Scientist: We start with an 82-residue minibinder against molybdenum cofactor guanylyltransferase from Betaproteobacteria.

The target sequence is: MTEQVAVLLLAGGEGRRMGGQDKGLLPWCGQPLYRHVLARLAPQAGWLAISANRHLDDYAASGHAVFADEAAWQGMGPLAGVATLADKLPEGIDYVQLVPCDAPLLPADLVARQLAILQAERRADACCPYTINGPQPVCALLRRSALARLPDYLASGGRSLRGFLALLDCRIVNFDDTRAFSNLNDPQSLAQLGQ

The starting binder is: QRSAEEELRELGELIRRAWEFLRELAARLAGGASEEEIERAVEEAVRFFRAQASSEEDAQDIENIVLGRFALDMLEERRRRR

The two are predicted to dock like this:
């Protein structure tokens, strides 16, 4: 049941590879990109939260909880937001679905397909979508208990989500629609996909 | 190429091997290595483990792991022993 799933939208990345821009606030089809992602995921989750370290008021306008990285995790990349969330999850949440702020076309069955795997495979810690472009770690579904492994991973120098998943019992699920996982990087590309 | 599950498993094995190697290296160096020797050893480890990664993205992850906790722990240990 998706009521046991929290969605965490990763909005406050450092953006070093992407030029430092906050892509979630780029306008697309009349709203900021992140609002489209939230609308796509809201029917798939019991609770939604946003990880952001800049523009907090802009993200809070969505009406969802917004968490800046706690001091213990600052400077440790996108997993800092996940580590911050670990102690803030509501009762009844057993899974955390990660999503990027700039992928407005994510599948309507993203959570359902991954959750089915974790419910069938009780030893699995996580599930990760796969397309022809490879693994999509920023869209992984994590069992809540797997979050307990984050502090040791970060202390060892680990930073990437892909590296964290690699240390877990992580299953994959194939999605044929590669376009659904596209990260929209500029207004021209966004306008084209909105058509 | 390889299935996504195989790629993730191989990355996990590489990370675990890097951690084991770094623990052994720290044990060998903790009693007497200069800061210069430690820096060179870390640079060599970075080069060695990056070369085993199957993509540049994985190579960068491995570099971050090798540079992170090990180099700082070794330098802190040397400062305490002075």
């Amino acid at each position: 049941m998706t009521e046991q799933v929290a969605v965490l939208l990763l909005a406050g990345g450092e953006g070093r590879r992407m030029g430092g821009q906050d892509k979630g606030l780029l306008p697309w089809c009349g709203q900021p990109l992140y609002r489209h992602v939230l609308a796509r995921l809201a029917p798939q989750a019991g609770w939604l939260a946003i990880s952001a370290n800049r523009h907090l008021d802009d993200y809070a306008a969505s009406g969802h909880a917004v968490f800046a990285d706690e001091a213990a995790w600052q400077g440790m990349g996108p997993l800092a937001g996940v580590a911050t969330l670990a102690d803030k999850l509501p009762e009844g949440i057993d899974y955390v679905q990660l999503v990027p702020c700039d992928a407005p076309l994510l599948p309507a069955d993203l959570v359902a397909r991954q959750l089915a795997i974790l419910q069938a495979e009780r030893r699995a810690d996580a599930c990760c979508p796969y397309t022809i472009n490879g693994p999509q770690p920023v869209c992984a579904l994590l069992r809540r208990s797997a979050l307990a492994r984050l502090p040791d991973y970060l202390a060892s120098g680990g930073r990437s989500l892909r590296g964290f998943l690699a240390l877990l019992d992580c299953r994959i699920v194939n999605f044929d629609d590669t376009r659904a996982f596209s990260n929209l990087n500029d207004p021209q590309s966004l306008a084209q996909l909105g058509q | 190429q390889r299935s996504a599950e195989e790629e993730l498993r191989e990355l996990g094995e590489l990370i675990r091997r890097a951690w084991e190697f770094l623990r052994e290296l720290a044990a060998r160096l903790a009693g007497g290595a200069s800061e210069e020797e430690i820096e060179r050893a870390v640079e060599e480890a970075v080069r060695f483990f990056r070369a085993q990664a199957s993509s540049e993205e994985d190579a960068q992850d491995i570099e971050n792991i090798v540079l992170g906790r090990f180099a700082l722990d070794m330098l802190e240990e040397r400062r305490r022993r002075r």

How does it sit?

Colleague: Every structure and outcome here is computed, not measured. The binder uses its first and third helices. On the first, Ala4 and Glu5 meet the target's strands, while Leu8, Leu11, Ile15, Arg16 and Trp19 lie along the target helix spanning Arg162 to Leu167. On the third, Asp58 forms a salt bridge with target Arg162, Asp61 hydrogen-bonds to target Ser160, and Ile65 and Arg69 rest against target Gly158 and Ser156, respectively.

Scientist: True or false: the first-helix swap Trp19Phe would boost the binder's affinity.

Colleague: True, predicted affinity rises sharply. Tryptophan contacts target Tyr153, Ser156 and Leu167. Phenylalanine keeps the first two, and binder Arg69 gains a hydrogen bond to the backbone of target Ala155. The smaller ring may let the neighboring helix settle better. This candidate becomes the reference, the design we build on and compare against.

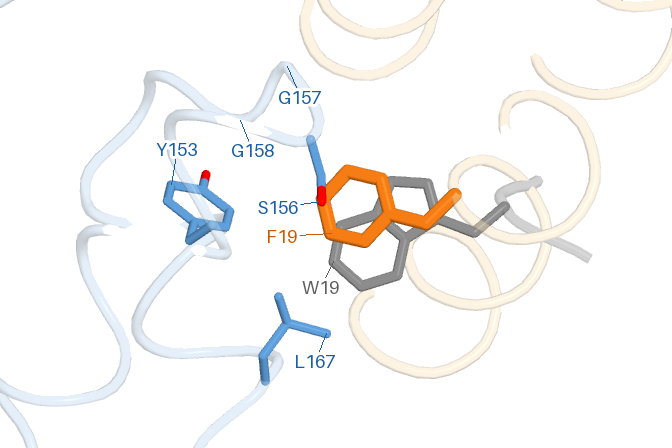
Trp19Phe, with the old side chain gray, the new one orange, and target residues including Tyr153, Ser156 and Leu167 blue. Throughout, dashed lines are the polar contacts of just the one model drawn; the text goes by what most predictions agree on, which may be fewer bonds.

Scientist: Does Asn64Lys, on the third helix, leave binding unchanged?

Colleague: No, predicted binding drops steeply. Asparagine has no steady target contact, lysine only grazes target Gly157, and binder Ile65 loses its contact with that glycine. A long, charged side chain may fit poorly beside this loop.

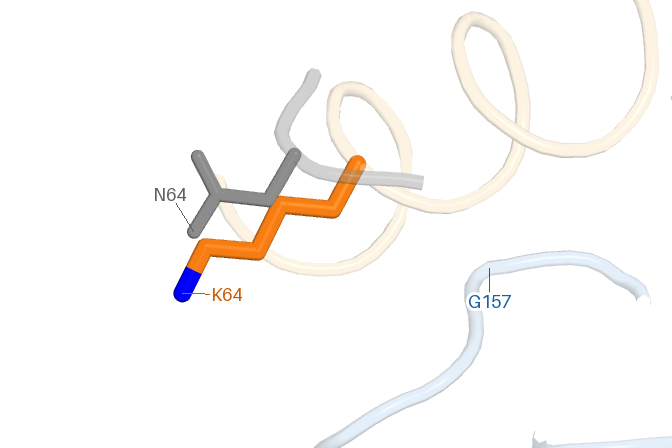
Asn64Lys beside target Gly157.

Scientist: Would Leu8Asn, on the first helix, help or hurt?

Colleague: It is predicted to hurt badly. Leucine nestles against target Arg162, Ala166 and Cys170. Asparagine trades all that for a hydrogen bond to Arg162, and binder Ala4 loses target Ile172. The polar bond apparently cannot replace a good nonpolar fit.

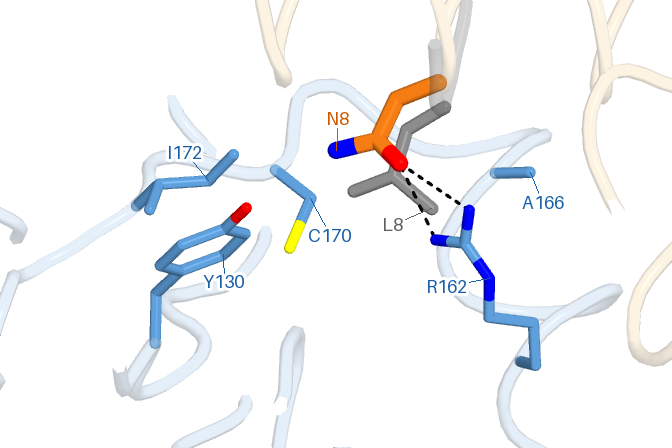
Leu8Asn with target Arg162, Ala166, Cys170 and Ile172.

Scientist: Is binding preserved, improved or reduced following Glu5Gln, Leu11Met, Leu22Met and Arg69Leu?

Colleague: Greatly reduced, the prediction says. Position 5 shifts its hydrogen bond from the backbone of target Ile172 to that of Cys170. Binder Met11 and Leu8 both lose target Arg162, and Met22 gives up a faint contact with target Ser156. Leu69 leans on that serine but lacks arginine's bond to target Ala155. No single swap can be blamed.

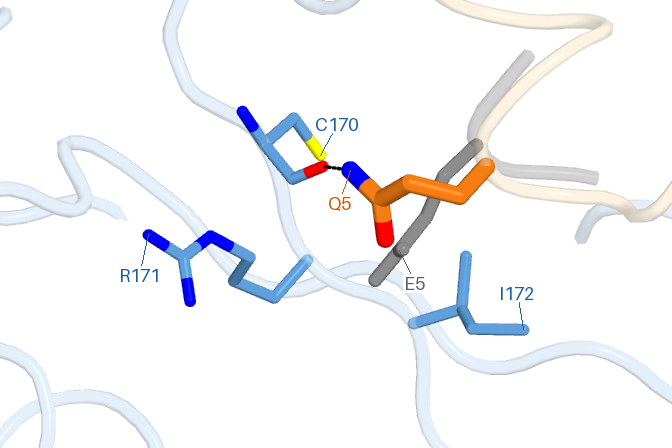
Glu5Gln beside target Cys170, Arg171 and Ile172.

Scientist: Does the binder do better with Glu5Ala, Leu11Phe, Ile65Leu and Arg69Tyr?

Colleague: No, modelled binding is worse. Phe11 adds contact with target Gly163, but Leu65 loses target Gly157. Ala5 and Tyr69 forfeit hydrogen bonds to the target backbone at Ile172 and Ala155, though the tyrosine touches Ser156. These losses may outweigh the added packing.

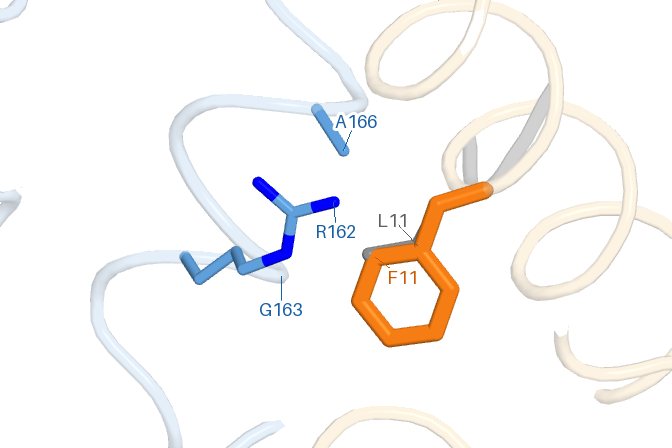
Leu11Phe with target Arg162, Gly163 and Ala166.

Scientist: Do Ala4Pro, Glu5Gln, Glu7Gln and Glu76Arg improve recognition of the target?

Colleague: Yes, predicted recognition improves. Pro4, near the first helix's start where proline is often tolerated, keeps alanine's contacts with target Tyr130 and Ile172. Gln5 loses target Arg171 but bonds to the backbone of Cys170 as well as Ile172. Positions 7 and 76, previously without steady partners, now brush target Arg162 and Asp152, respectively.

Elsewhere, binder Arg69 moves its hydrogen bonding from target Ala155 to Ser156, and binder Leu72 settles on Ala155, while Phe19 loses target Tyr153 and Ile65 loses target Gly157. The new bonds may help, but no swap is isolated. All four carry forward with Phe19 as the reference.

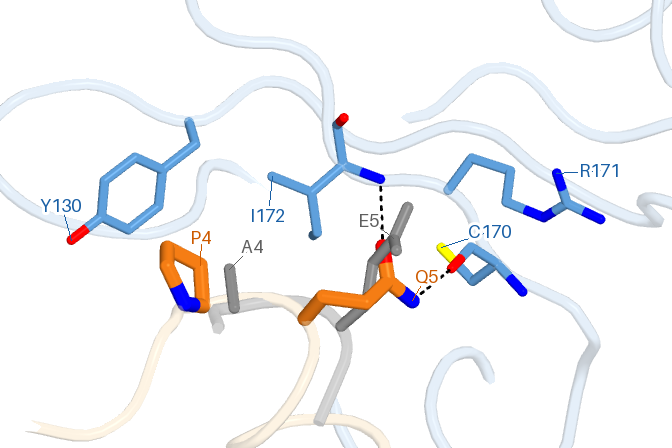
Glu5Gln and Ala4Pro with target Tyr130, Cys170, Arg171 and Ile172.

Scientist: True or false: Pro4Tyr, Leu8Met, Gly12Glu and Ile15Val, all on the first helix, would raise affinity.

Colleague: False; predicted affinity falls a long way, and no reliable pose emerges. In the reference, Leu8 contacts target Leu165, Ala166 and Cys170, Ile15 covers target Gly163 and Leu167, and Gly12 skims the same helix. Glutamate might crowd that close approach, but the new contacts are unknown.

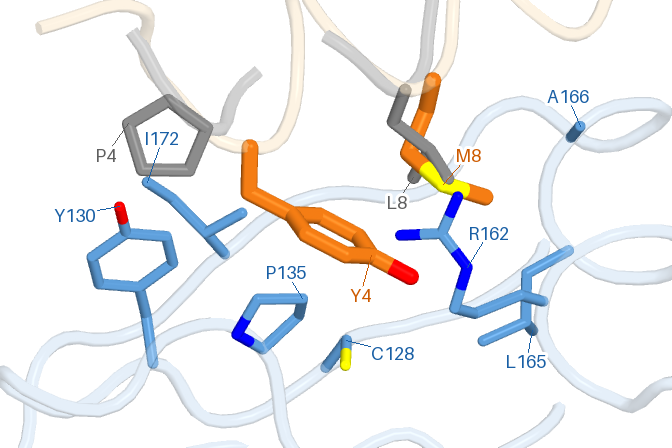
Leu8Met and Pro4Tyr with target Tyr130, Leu165, Ala166 and Ile172.

Scientist: Do Leu11Val, Arg16Trp, Gly68Met and Leu72Asp leave binding unchanged?

Colleague: No, it is expected to weaken greatly, and the binder cannot be placed with confidence. The swaps put at risk Leu11's contacts with target Arg162 and Ala166, Arg16's bond to the backbone of target Leu167, and Leu72's contact with target Ala155. Gly68 lies close to target Ala155 through Gly157, so methionine may lack room.

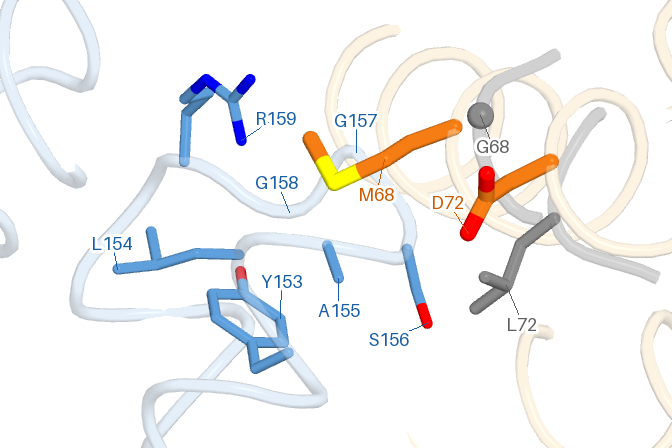
Gly68Met and Leu72Asp laid onto the earlier design's pose, with target Tyr153 through Arg159.

Scientist: Would Phe19Ala help or hurt the interaction?

Colleague: Hurt, by the prediction. The ring rests on target Ser156, whereas alanine finds no steady partner. Binder Arg69 also loses a hydrogen bond to that serine, and Leu72 loses target Ala155. Since tryptophan also does worse, an intermediate size seems to suit this spot.

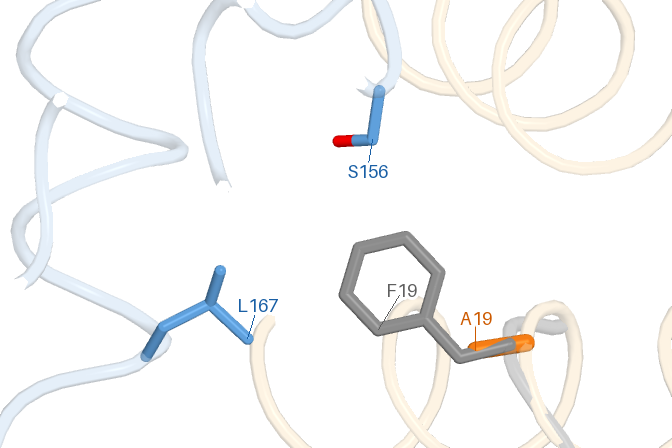
Phe19Ala with target Ser156 and Leu167.

Scientist: Is binding preserved, improved or reduced after Pro4Arg, Leu8Phe, Leu11Ile and Ile65Phe?

Colleague: Computed binding is much reduced. The original residues fit against the target's strands, its helix around Ala166 and its loop at Gly158. Larger or differently branched replacements may spoil that fit, but the pose is too uncertain to show how.

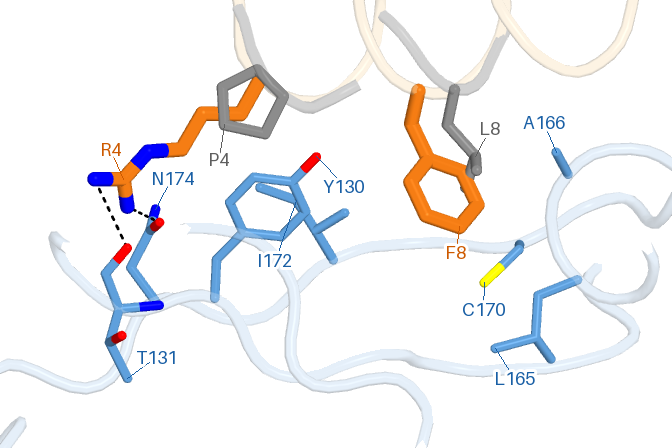
Leu8Phe and Pro4Arg with target Tyr130, Leu165, Cys170 and Ile172.

Scientist: Does the binder hold the target better with Arg69Ile, on the third helix?

Colleague: No, far worse in the prediction. Arg69 lies against target Ser156 and hydrogen-bonds to it, including backbone to backbone. Isoleucine merely grazes target Ala155, which binder Leu72 no longer contacts. Arginine's reach and polar tip probably help secure the end of this target helix.

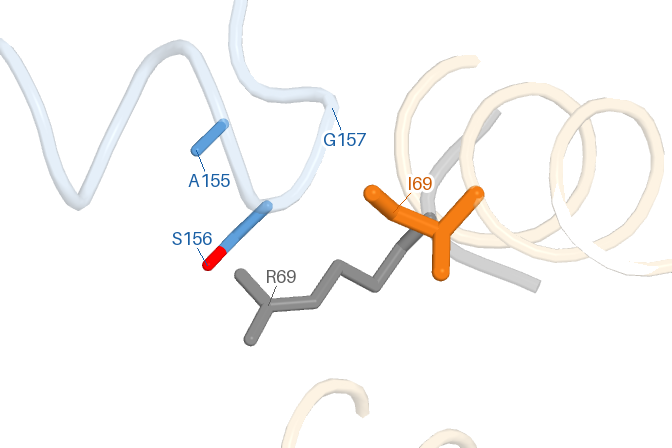
Arg69Ile, with the old binder laid onto the new pose, beside target Ala155, Ser156 and Gly157.

Scientist: True or false: Asn64Lys would boost affinity in the present reference.

Colleague: False; predicted affinity again drops sharply. Asparagine now lightly touches target Ser156 and Gly157, while lysine brushes only Gly157. That small difference doesn't explain so large a loss.

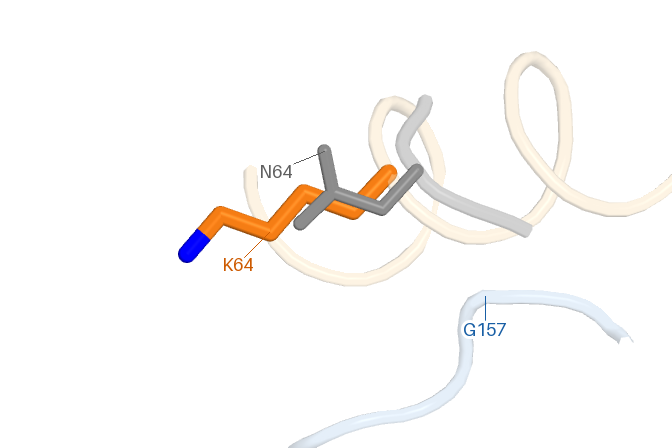
Asn64Lys next to target Gly157.

Scientist: Does Asp61Thr, also on the third helix, leave binding unchanged?

Colleague: No, modelled binding goes down. Aspartate hydrogen-bonds to target Tyr153 and Ser160, but threonine, neutral and shorter in reach, only skims Ser160. Binder Leu8 loses target Leu165, Arg69 trades its bonds to target Ser156 for one to Ala155, and Phe19 regains target Tyr153. A carboxylate seems the better partner for the tyrosine and serine hydroxyls.

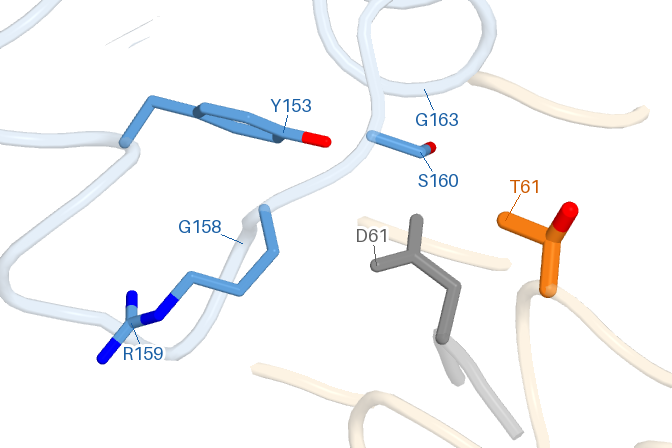
Asp61Thr with target Tyr153, Gly158, Arg159 and Ser160.

Scientist: Would Gln5Glu, Gln7Glu, Asn64Arg and Ile65Val help or hurt?

Colleague: They are predicted to hurt considerably. Glu5 still touches target Ile172 but loses glutamine's bonds to that strand, and Glu7 loses a faint contact with target Arg162. Arg64 just brushes target Gly157, and the shorter Val65 sits more loosely on Gly158. Binder Phe19 regains target Tyr153, but Arg69 loses its bonds to target Ser156. Both helices appear less well anchored.

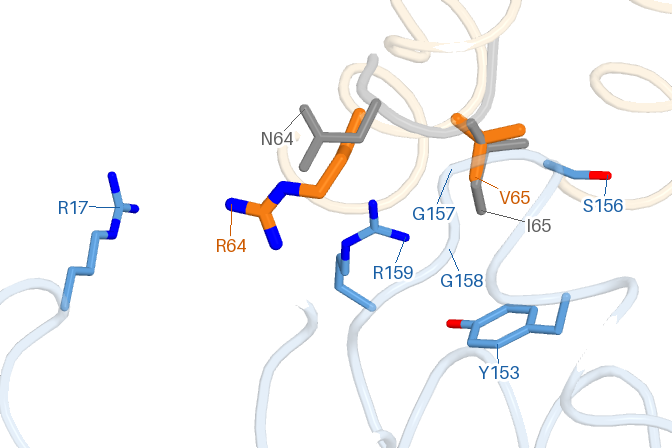
Ile65Val and Asn64Arg with target Tyr153 and Ser156 through Arg159.

Scientist: Is binding preserved, improved or reduced with Leu11Tyr, Arg16Val, Asp61Trp and Leu72Arg?

Colleague: Heavily reduced in the prediction, with no dependable pose. Valine and tryptophan are unlikely to replace Arg16's bond to target Leu167 or Asp61's to target Tyr153 and Ser160, and both interface leucines give way to larger, more polar residues. Any of these could contribute.

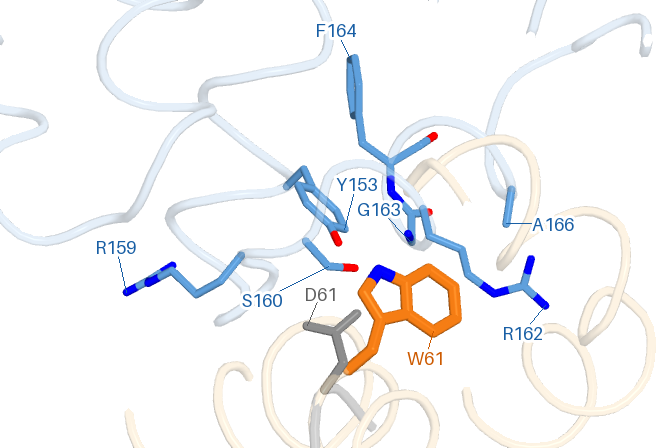
Asp61Trp laid onto the earlier design's pose, with target Tyr153, Ser160, Arg162 and Gly163.

Scientist: Does the binder bind better with Asn64His?

Colleague: No, it is predicted to bind much worse. Histidine exchanges asparagine's light contacts for packing against target Arg159. Binder Phe19 regains target Tyr153, but Arg69 loses both its bonds and its packing with target Ser156. Taken with lysine, this suggests that larger side chains here disturb how the third helix sits.

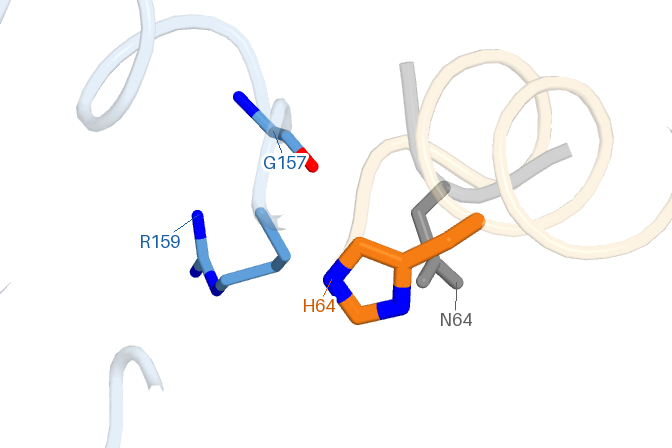
Asn64His with target Gly157 and Arg159.

Scientist: Do Pro4Val, Leu8Tyr, Phe19Tyr and Arg76Lys confer better recognition?

Colleague: No, predicted recognition worsens greatly. Val4 and Tyr8 both add target Pro135, and Tyr8 exchanges target Ala166 for Arg162. Tyr19 keeps target Ser156, Lys76 loses a faint contact with target Asp152, and binder Gln5 loses its bond to target Ile172. Extra bulk may shift the first helix, though the swaps can't be separated.

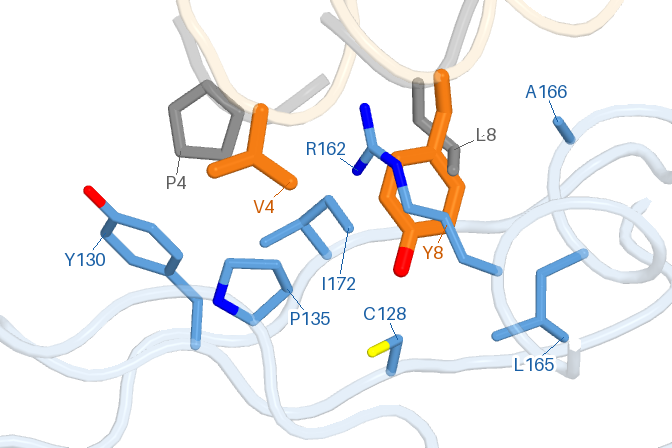
Leu8Tyr and Pro4Val with target Tyr130, Pro135, Arg162 and Ile172.

Scientist: True or false: Gln5Ile, Leu11Trp, Arg16Glu and Leu72His would increase affinity.

Colleague: False; expected affinity is far lower. Trp11 reaches the same target residues as leucine. Ile5 and Glu16 still touch target Ile172 and Leu167, respectively, but their bonds to the target backbone vanish, plausibly because neither side chain can donate a hydrogen bond. His72 also loses target Ala155.

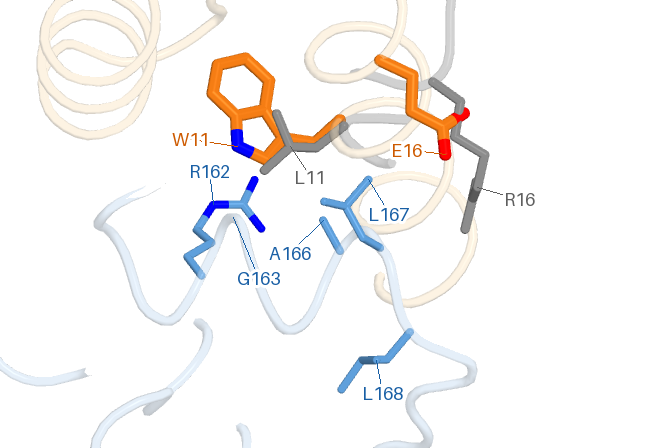
Leu11Trp and Arg16Glu with target Arg162, Ala166 and Leu167.

Scientist: Which design comes out best overall?

Colleague: The one carrying Trp19Phe, Ala4Pro, Glu5Gln, Glu7Gln and Glu76Arg. It is predicted to bind far better than the start, with a confidently modelled interface.

Its sequence is: QRSPQEQLRELGELIRRAFEFLRELAARLAGGASEEEIERAVEEAVRFFRAQASSEEDAQDIENIVLGRFALDMLRERRRRR

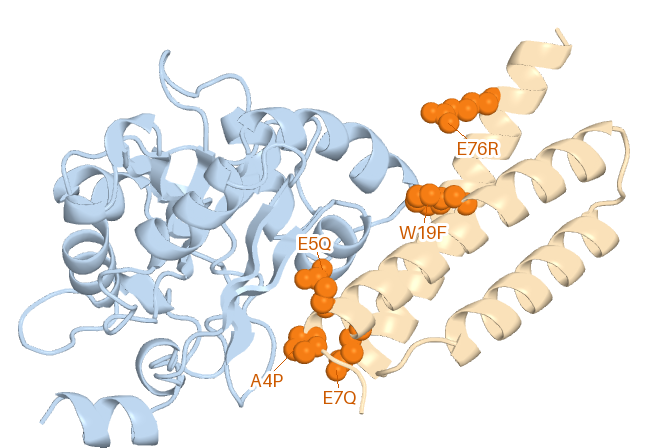
The whole final complex, with the target pale blue, the binder pale orange, and side chains that differ from the start as orange spheres.

Scientist: So what does this target want from a binder?

Colleague: The predictions favor moderately sized nonpolar side chains flanked by hydrogen bonds. On the binder's first helix, Leu8, Leu11 and Ile15 cover the target helix around Ala166, and Pro4 meets its strands. Gln5 and Arg16 supply polar groups that bond to the target backbone. Position 19 prefers phenylalanine to both tryptophan and alanine.

On the third helix, they favor aspartate at 61 for target Tyr153 and Ser160, arginine at 69 for target Ser156, and a compact asparagine at 64. Ile65 and Leu72 add nonpolar contact, and Asp58 pairs with target Arg162, although no candidate varies it.

Single swaps argue against asparagine at 8, threonine at 61, lysine or histidine at 64, and isoleucine at 69. Grouped swaps suggest, less firmly, avoiding aromatics at 8 and 11, large replacements for Gly12 and Gly68, and changes that give up hydrogen bonds to the target backbone.